The target was the oxalate-binding protein of a BD1-7 clade bacterium.

Target sequence: MKKLNIYADSTEAINGTDNTQWSALFDHEPLANVARIRLQPGIVQDRHFHRNGADIFIIIEGQGRLIYGDVSTKTEALVEEKSLEVARGDVYFIDPFQMHALENTGKNDLVWLNIAPGDHADIDCVYMR

Starting antibody Fv, numbered sequentially along each chain: VH: QVQLLESGGGLVQPGGSLRLSCAASGFRVIDSAMSWVRQAPGKGLEWVSGINDIDDSTYYADSVKGRFTISRDNSKNTLYLQMNSLRAEDTAVYYCARVSRYGGGPLYTGYWGQGTLVTVSS VL: QSVLTQPPSASGTPGQRVTISCSGSSSNTEGYVISWYQQLPGTAPKLLIYKNSKRPSGVPDRFSGSKSGTSASLAISGLQSEDEADYYCSAYDYSTSRFVFGGGTKLTVL

Predicted structure:
């Protein structure tokens, strides 16, 4: 049995290329990994999608804008881009071939949980070009 | 299954040029950060160059900067290392490697090829 | 010289526990995430430990890694003759966008 508090001091944070910082809370392969992810004010993630498995996102601090849209399974091109506001307490799912990126529209860090297959942080992460 | 197969090594004179190839299978090179790591005879591992999968930015060790160029041909699923102005100290086994990430950033070297020998000698 | 310093050699007898250190040269290395590679004679390196302490599938649990501050350690319990190899620690340095490798440790099984 493993227990962590998502608000406790984390272990080492790993930098993303888009000013995200990732704290691995659980590595529970092959079931799922849980990460706490932090994005600085005014920053937007790089747009991306996954080919397999879903992501669950839980917004735990701050407010932002979710950028999303369907990706063609044949061409891997974005079909349409939409956005909606997200805030603390929101939960959403991203399915395979759904582009997504979070933008921090607030003045403080935007912080969320990501629950997903472990390879979504690595080999099954396709950036829009 | 991830596989990496280097080729293009051989004997070359100082000041010469050589292009190494790394044929990849089991993953797409466009979707992965990749690197070259070398090992001089009887010596340790030295990271040489990398290319990321987000914006294709390239990075080089100081010892090779300006002389070596990393690139890839995504239609052939192949990574390259163009080596120019070769020196005796570039003599090494050159490994192609797939870099594993966490959260978009590089973290460790998950997969290695078997290497190709480059010998720079007059 | 190296940002990550390893002893050049280590030794042990079959059945014993051996540790190999990997020391960072500055406070910048406190944030490093350490991976370890085993290189058997005449072969390519292979991933042994990642994320400081995780084992990939197929690596025996007698191999373990740890990190505290700027120091990391690879431990091999129940030492076997096939563990005779070179061992390298490594990390990605985000400030330079480069991987760094320790100088390597030659492990001899007596």
């Amino acid at each position: 049995m493993k227990k962590l508090n998502i608000y406790a001091d984390s272990t080492e944070a790993i930098n993303g290329t888009d000013n995200t910082q990732w704290s691995a809370l659980f590595d529970h392969e092959p079931l799922a990994n849980v990460a706490r992810i932090r994005l600085q004010p005014g920053i937007v993630q790089d747009r991306h999608f996954h080919r397999n498995g879903a992501d669950i996102f839980i917004i735990i601090e701050g407010q932002g804008r979710l950028i999303y849209g369907d990706v063609s399974t044949k061409t891997e091109a974005l079909v349409e881009e939409k956005s909606l506001e997200v805030a603390r307490g929101d939960v959403y799912f991203i399915d395979p071939f759904q582009m997504h990126a979070l933008e921090n529209t607030g003045k403080n860090d935007l912080v969320w949980l990501n629950i997903a297959p472990g390879d979504h942080a690595d080999i099954d992460c396709v950036y829009m070009r | 299954q991830v596989q990496l197969l280097e080729s293009g090594g051989g004997l070359v004179q100082p000041g010469g040029s050589l292009r190494l190839s790394c044929a990849a299978s089991g993953f797409r090179v466009i979707d992965s950060a990749m690197s070259w790591v070398r090992q001089a005879p009887g010596k340790g591992l030295e990271w040489v160059s990398g290319i990321n999968d987000i914006d294709d930015s390239t990075y080089y060790a100081d010892s090779v900067k300006g002389r070596f160029t990393i690139s890839r041909d995504n239609s052939k699923n192949t990574l390259y290392l163009q080596m120019n102005s070769l020196r005796a100290e570039d003599t090494a086994v050159y490994y192609c490697a797939r870099v594993s990430r966490y959260g978009g950033g590089p973290l460790y070297t998950g997969y290695w090829g078997q290497g190709t020998l480059v010998t720079v000698s007059s | 010289q190296s940002v990550l310093t390893q002893p050049p050699s280590a030794s042990g007898t079959p059945g014993q526990r051996v540790t190999i250190s990997c020391s960072g040269s500055s406070s910048n290395t406190e944030g490093y995430v350490i991976s370890w590679y085993q290189q058997l004679p005449g072969t390519a390196p292979k991933l042994l430990i990642y994320k400081n302490s995780k084992r990939p599938s197929g690596v025996p649990d007698r191999f373990s890694g740890s990190k505290s501050g700027t120091s990391a350690s690879l431990a091999i319990s129940g030492l076997q003759s096939e563990d005779e190899a070179d061992y390298y620690c490594s990390a990605y340095d985000y400030s330079t966008s480069r991987f760094v490798f320790g100088g390597g440790t030659k492990l001899t099984v007596l």

All structures and effects on binding below were computed by a structure prediction model, and none was measured.

The first mutant was heavy-chain I54E/G104A. I54, in CDR-H2, lay against target T17 and Y127, while G104, in CDR-H3, grazed those two and A121. Introduced into the binder, the pair compromised predicted affinity. No reliable pose emerged, though burying a carboxylate where isoleucine had been may have been costly.

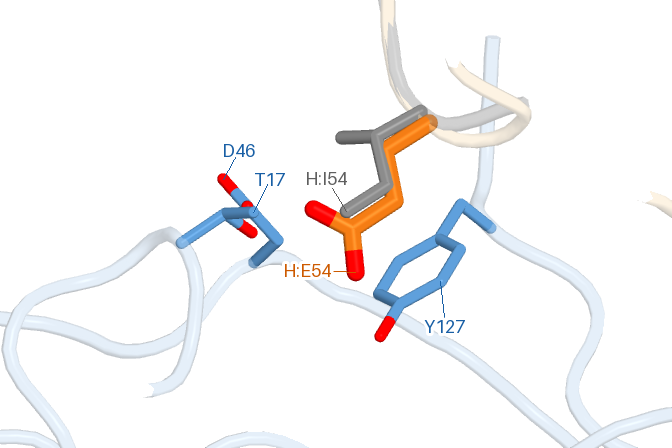
Heavy-chain I54E overlaid on the earlier pose, with the old side chain gray, the new one orange, and target T17, D46 and Y127 blue. In every panel, a dashed line is a polar contact in that particular model; only those that persist from model to model count as bonds in the text.

Next came heavy-chain G103L with light-chain Y32H. G103 shared a backbone hydrogen bond with target A121, and Y32, in CDR-L1, had no lasting contact. The computed verdict was reduced binding. Leucine could in principle have kept that bond, and without a dependable pose the cause stayed unclear.

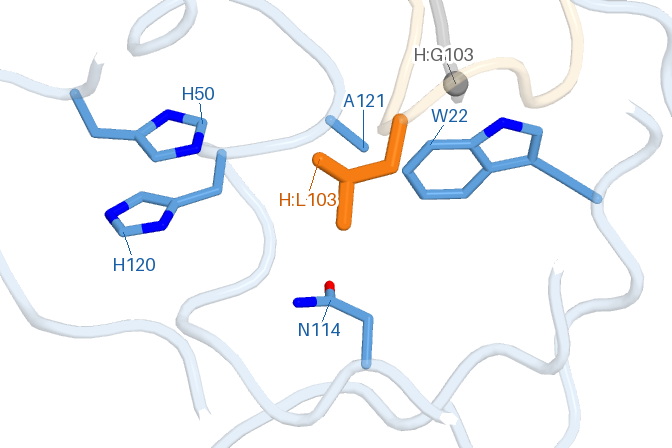
Heavy-chain G103L overlaid on the earlier pose, with target W22, N114, H120 and A121.

Light-chain Y32W/Y94F changed the same free tyrosine along with Y94 of CDR-L3, which rested on target N15 and hydrogen-bonded to its backbone. Introducing these swaps was predicted to lower binding. The complex could not be placed with confidence, so either the missing hydroxyl or the bulkier tryptophan could have been responsible.

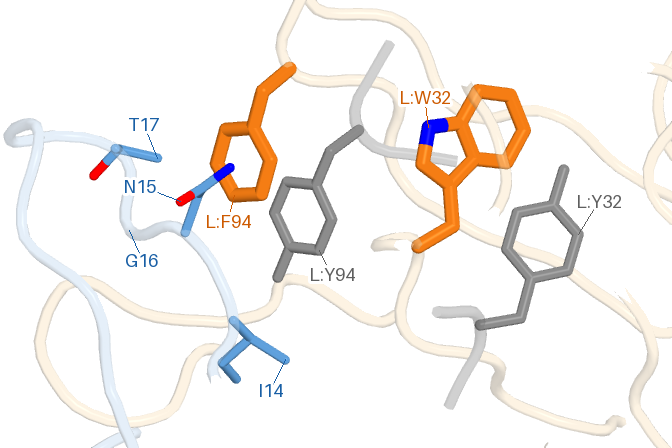
Light-chain Y32W/Y94F with target I14, N15, G16 and T17.

Light-chain Y94F, at the target N15 contact, was then paired with heavy-chain S100K, whose serine brushed target D122. This mutant was predicted to bind less favorably than the running best, still the starting design. Lysine near aspartate looked attractive on paper, but no trustworthy pose supported a salt bridge.

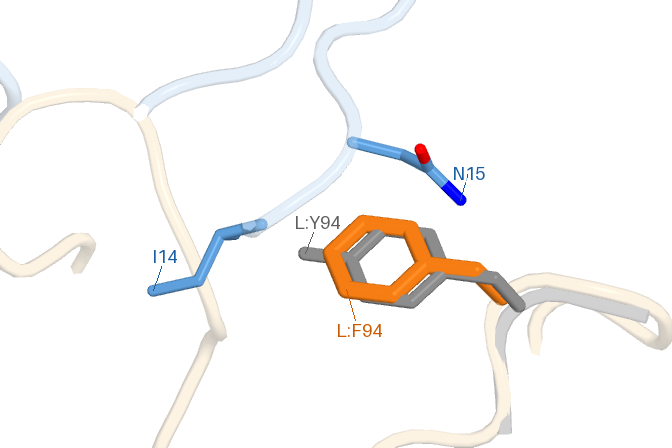
Light-chain Y94F overlaid on the earlier pose, beside target I14 and N15.

Heavy-chain R28Y came with light-chain Y94G, which removed the ring lying on target N15. R28, in CDR-H1, formed a salt bridge with target E76 but sat close to target R51. The modelled bond with the target was stronger, and this mutant became the running best. Y28 packed against R51, G94 made no stable contact, and the heavy-chain G104 backbone gained a hydrogen bond to target T17. Trading charge repulsion for a ring against arginine plausibly helped, although neither swap was tested alone.

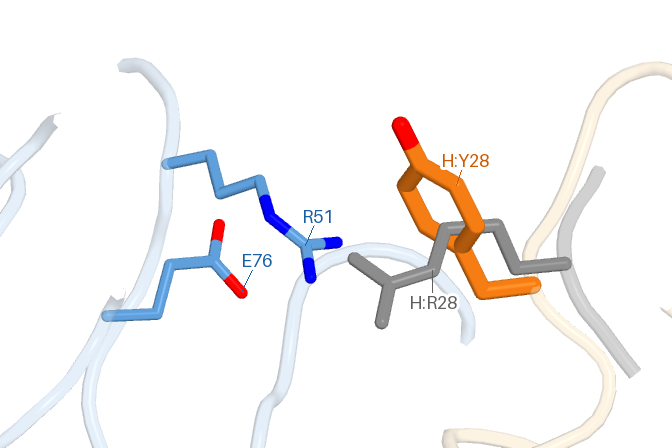
Heavy-chain R28Y with target R51 and E76.

Heavy-chain D56R/G103Y altered an aspartate salt-bridged to target R129 and the glycine bonded to target A121. Together, the swaps gave a poorer predicted affinity. Y103 kept its backbone bond and packed against target W22 and A121, but R56 pressed on the like-charged R129, which lost hydrogen bonds to the backbones of heavy-chain I30 and D53. That disruption may have outweighed the new packing.

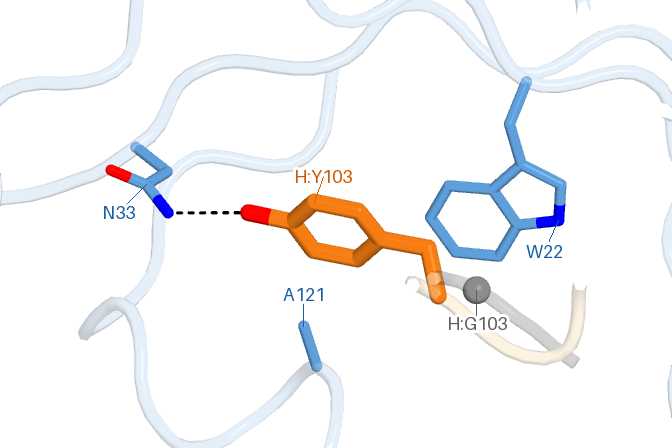
Heavy-chain G103Y with target W22, N33 and A121.

The next mutant joined heavy-chain G105A to light-chain K51Y. G105 skimmed target N15, G16 and T17, and K51, in CDR-L2, just reached target D27. The verdict was essentially unchanged predicted binding, so neither swap was kept. Y51 hydrogen-bonded to the target E12 backbone and lay on I14 and A24, but heavy-chain D31, I54 and R101 each lost packing, perhaps cancelling the gain.

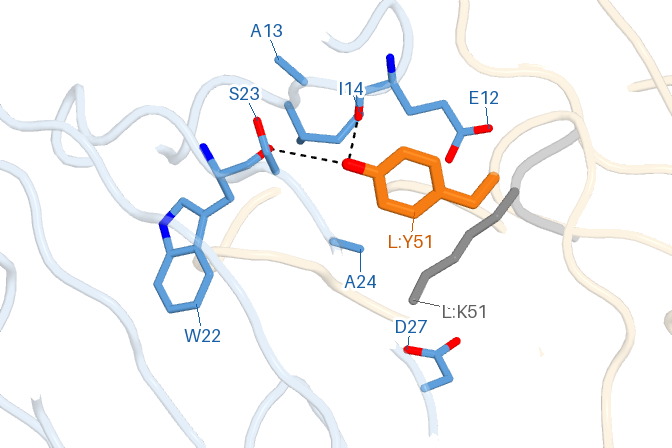
Light-chain K51Y with target E12, I14, A24 and D27.

Heavy-chain D55E/G105D was tried with light-chain K54S. D55 had no regular partner, G105 lay lightly along target N15 to T17, and K54 formed a salt bridge with target D27. Introducing all three was predicted to lower binding sharply. The pose was uncertain, leaving the removed bridge and a new charge beside the target strand as suspects.

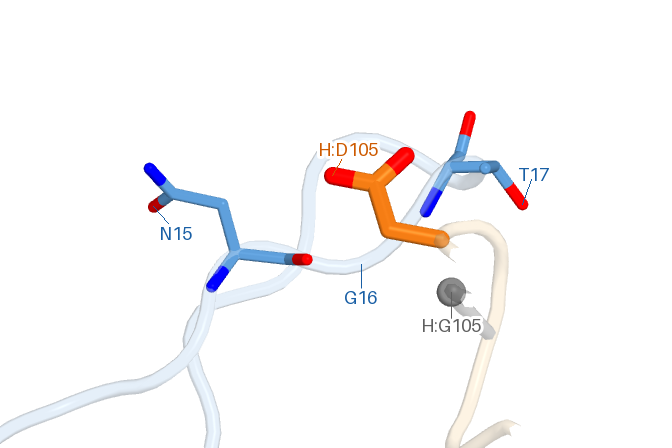
Heavy-chain G105D overlaid on the earlier pose, beside target N15, G16 and T17.

Heavy-chain D31T/S100G replaced an aspartate that paired with target R51 and touched V126, plus the serine near target D122. This mutant was computed to bind far less favorably than the running best. It found no convincing pose. Losing the charge partner of R51 seemed a likely cause, though glycine might also have loosened CDR-H3.

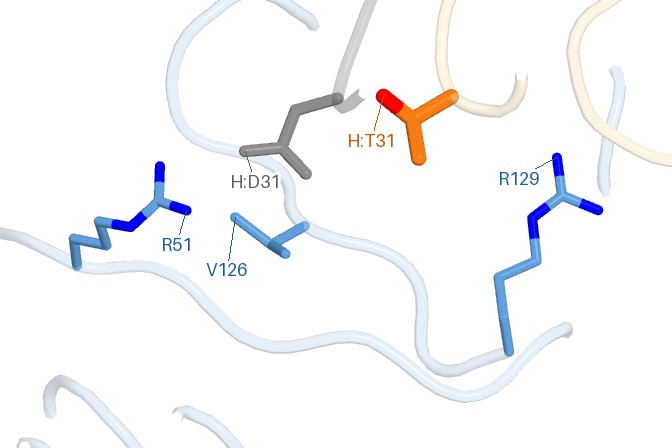
Heavy-chain D31T with target R51, V126 and R129.

Heavy-chain G103Y/G104S/G105A rewrote three consecutive glycines, the first two bonded through their backbones to target A121 and T17 respectively, the third only lightly engaged. Here the computed bond with the target was stronger, giving a new running best. Y103 kept the A121 bond, nestled against target W22, H120, A121 and C125, and hydrogen-bonded to N114. S104 hydrogen-bonded to target T17, D18 and Y127, while A105 stayed peripheral. Heavy-chain R101 gave up several contacts with target D122 and leaned on Y127. The swaps probably filled empty space and stiffened the loop.

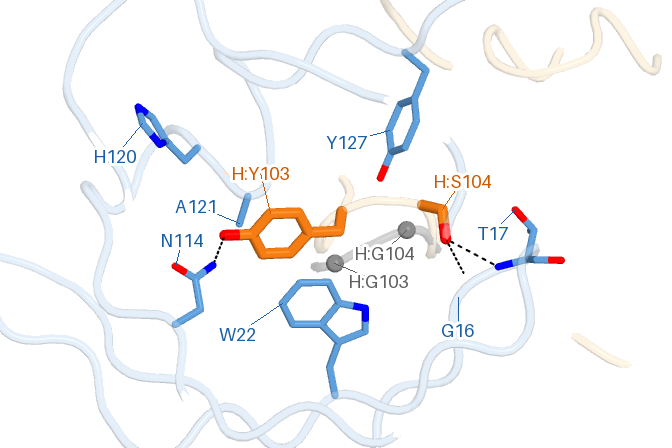
Heavy-chain G103Y/G104S with target T17, W22, N114, H120, A121 and Y127.

Heavy-chain Y103G, combined with light-chain Y32L, removed the ring from target W22 and H120 and replaced a tyrosine with no consistent contact. With these in the binder, expected affinity was compromised. G103 retained only the backbone bond to target A121. The lost packing was the simplest explanation, but every mutant altering light-chain Y32 had fared worse, so that swap may have contributed.

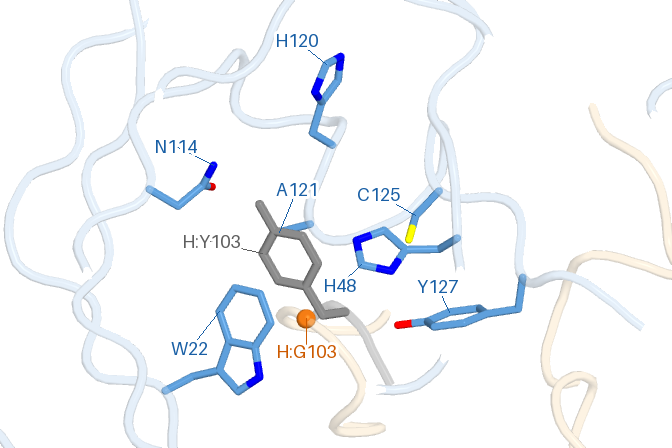
Heavy-chain Y103G with target W22, N114, H120, A121 and C125.

In heavy-chain D56N/R98I/Y111L, the original D56 paired with target R129, R98 paired with target D122 and lay against I123, and Y111 had no persistent contact. The computed verdict was greatly reduced binding. No clear pose remained. Removing two salt bridges at once could have accounted for this, as could a change in how the base of CDR-H3 was supported.

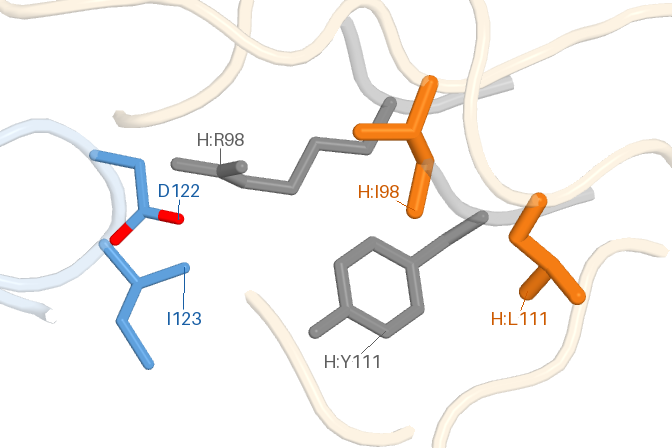
Heavy-chain R98I/Y111L with target D122 and I123.

Heavy-chain N52Q/D56R lengthened an asparagine that grazed target T17 and reversed the charge paired with target R129. Introducing them was predicted to raise binding, and both were carried forward. Q52 made no firm contact, and R56 again sat near the like-charged R129. Heavy-chain S104 now bonded backbone to backbone with target T17, and heavy-chain P106 packed there too. A better seating of CDR-H3 may have paid for the repulsion, and the D56 salt bridge was evidently dispensable in this setting.

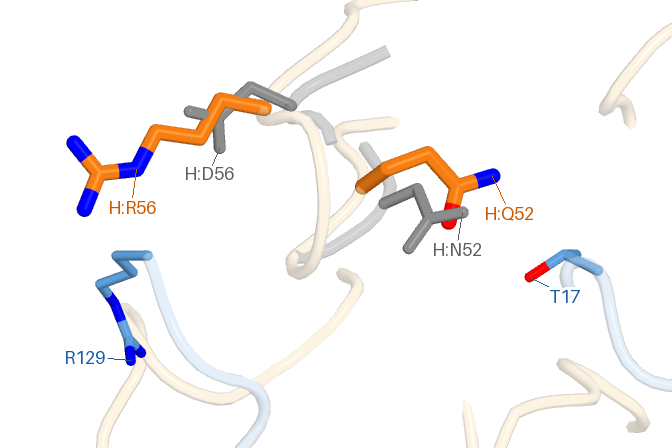
Heavy-chain N52Q/D56R with target T17 and R129.

Heavy-chain Q52D/D53N was combined with light-chain T29S/Y50H. Of the four old residues, only D53 reached the target, at the edge of Y127. This mutant was predicted to bind more favorably than the running best and replaced it. N53 still only brushed Y127 and the others made no lasting contact, so the contacts did not explain the gain.

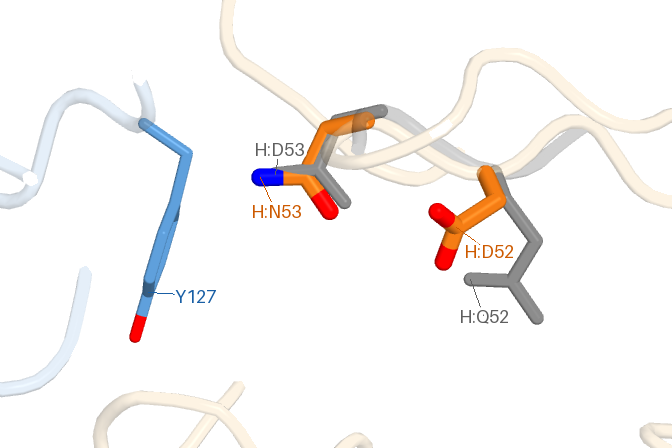
Heavy-chain Q52D/D53N with target Y127.

That mutant was the overall best, with a confidently modelled interface and far better predicted binding than the start. It carried heavy-chain R28Y/N52D/D53N/D56R/G103Y/G104S/G105A and light-chain T29S/Y50H/Y94G.

Final design: VH: QVQLLESGGGLVQPGGSLRLSCAASGFYVIDSAMSWVRQAPGKGLEWVSGIDNIDRSTYYADSVKGRFTISRDNSKNTLYLQMNSLRAEDTAVYYCARVSRYYSAPLYTGYWGQGTLVTVSS VL: QSVLTQPPSASGTPGQRVTISCSGSSSNSEGYVISWYQQLPGTAPKLLIHKNSKRPSGVPDRFSGSKSGTSASLAISGLQSEDEADYYCSAYDGSTSRFVFGGGTKLTVL

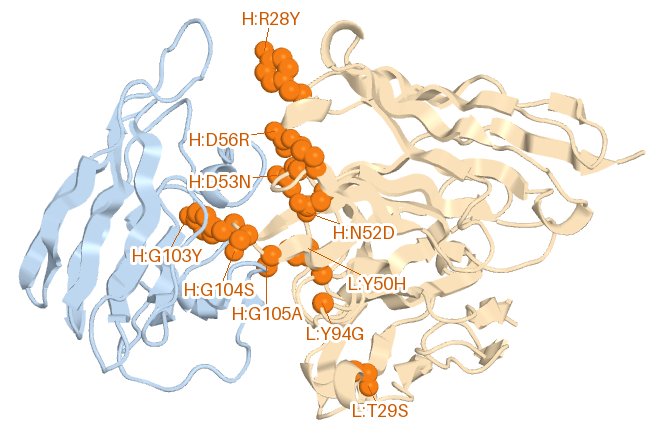
The final complex, with the target pale blue, the binder pale orange and side chains that differ from the start as orange spheres.

Overall, the predictions favored an interface carried by the heavy chain. At its center were aromatics, Y102 against target I14, W22, A24 and A121 and Y103 against target W22, H120 and A121, with heavy-chain L107 also covering I14. A small hydroxyl side chain suited heavy-chain 104, reaching target D18 and T20. Around this core, the favored design set heavy-chain Y28 on target R51 and heavy-chain I54 on target Y127. It also matched charges, pairing heavy-chain D31 with target R51 and R129, heavy-chain R98 with target D122, and light-chain K51 with target D27.

The predictions disfavored mutants that removed the charges of heavy-chain D31 or R98 or light-chain K54, placed acids at heavy-chain 54 or 105, or replaced heavy-chain S100 or light-chain Y32. Because every mutant carried several swaps, each of these preferences remained an inference from combinations.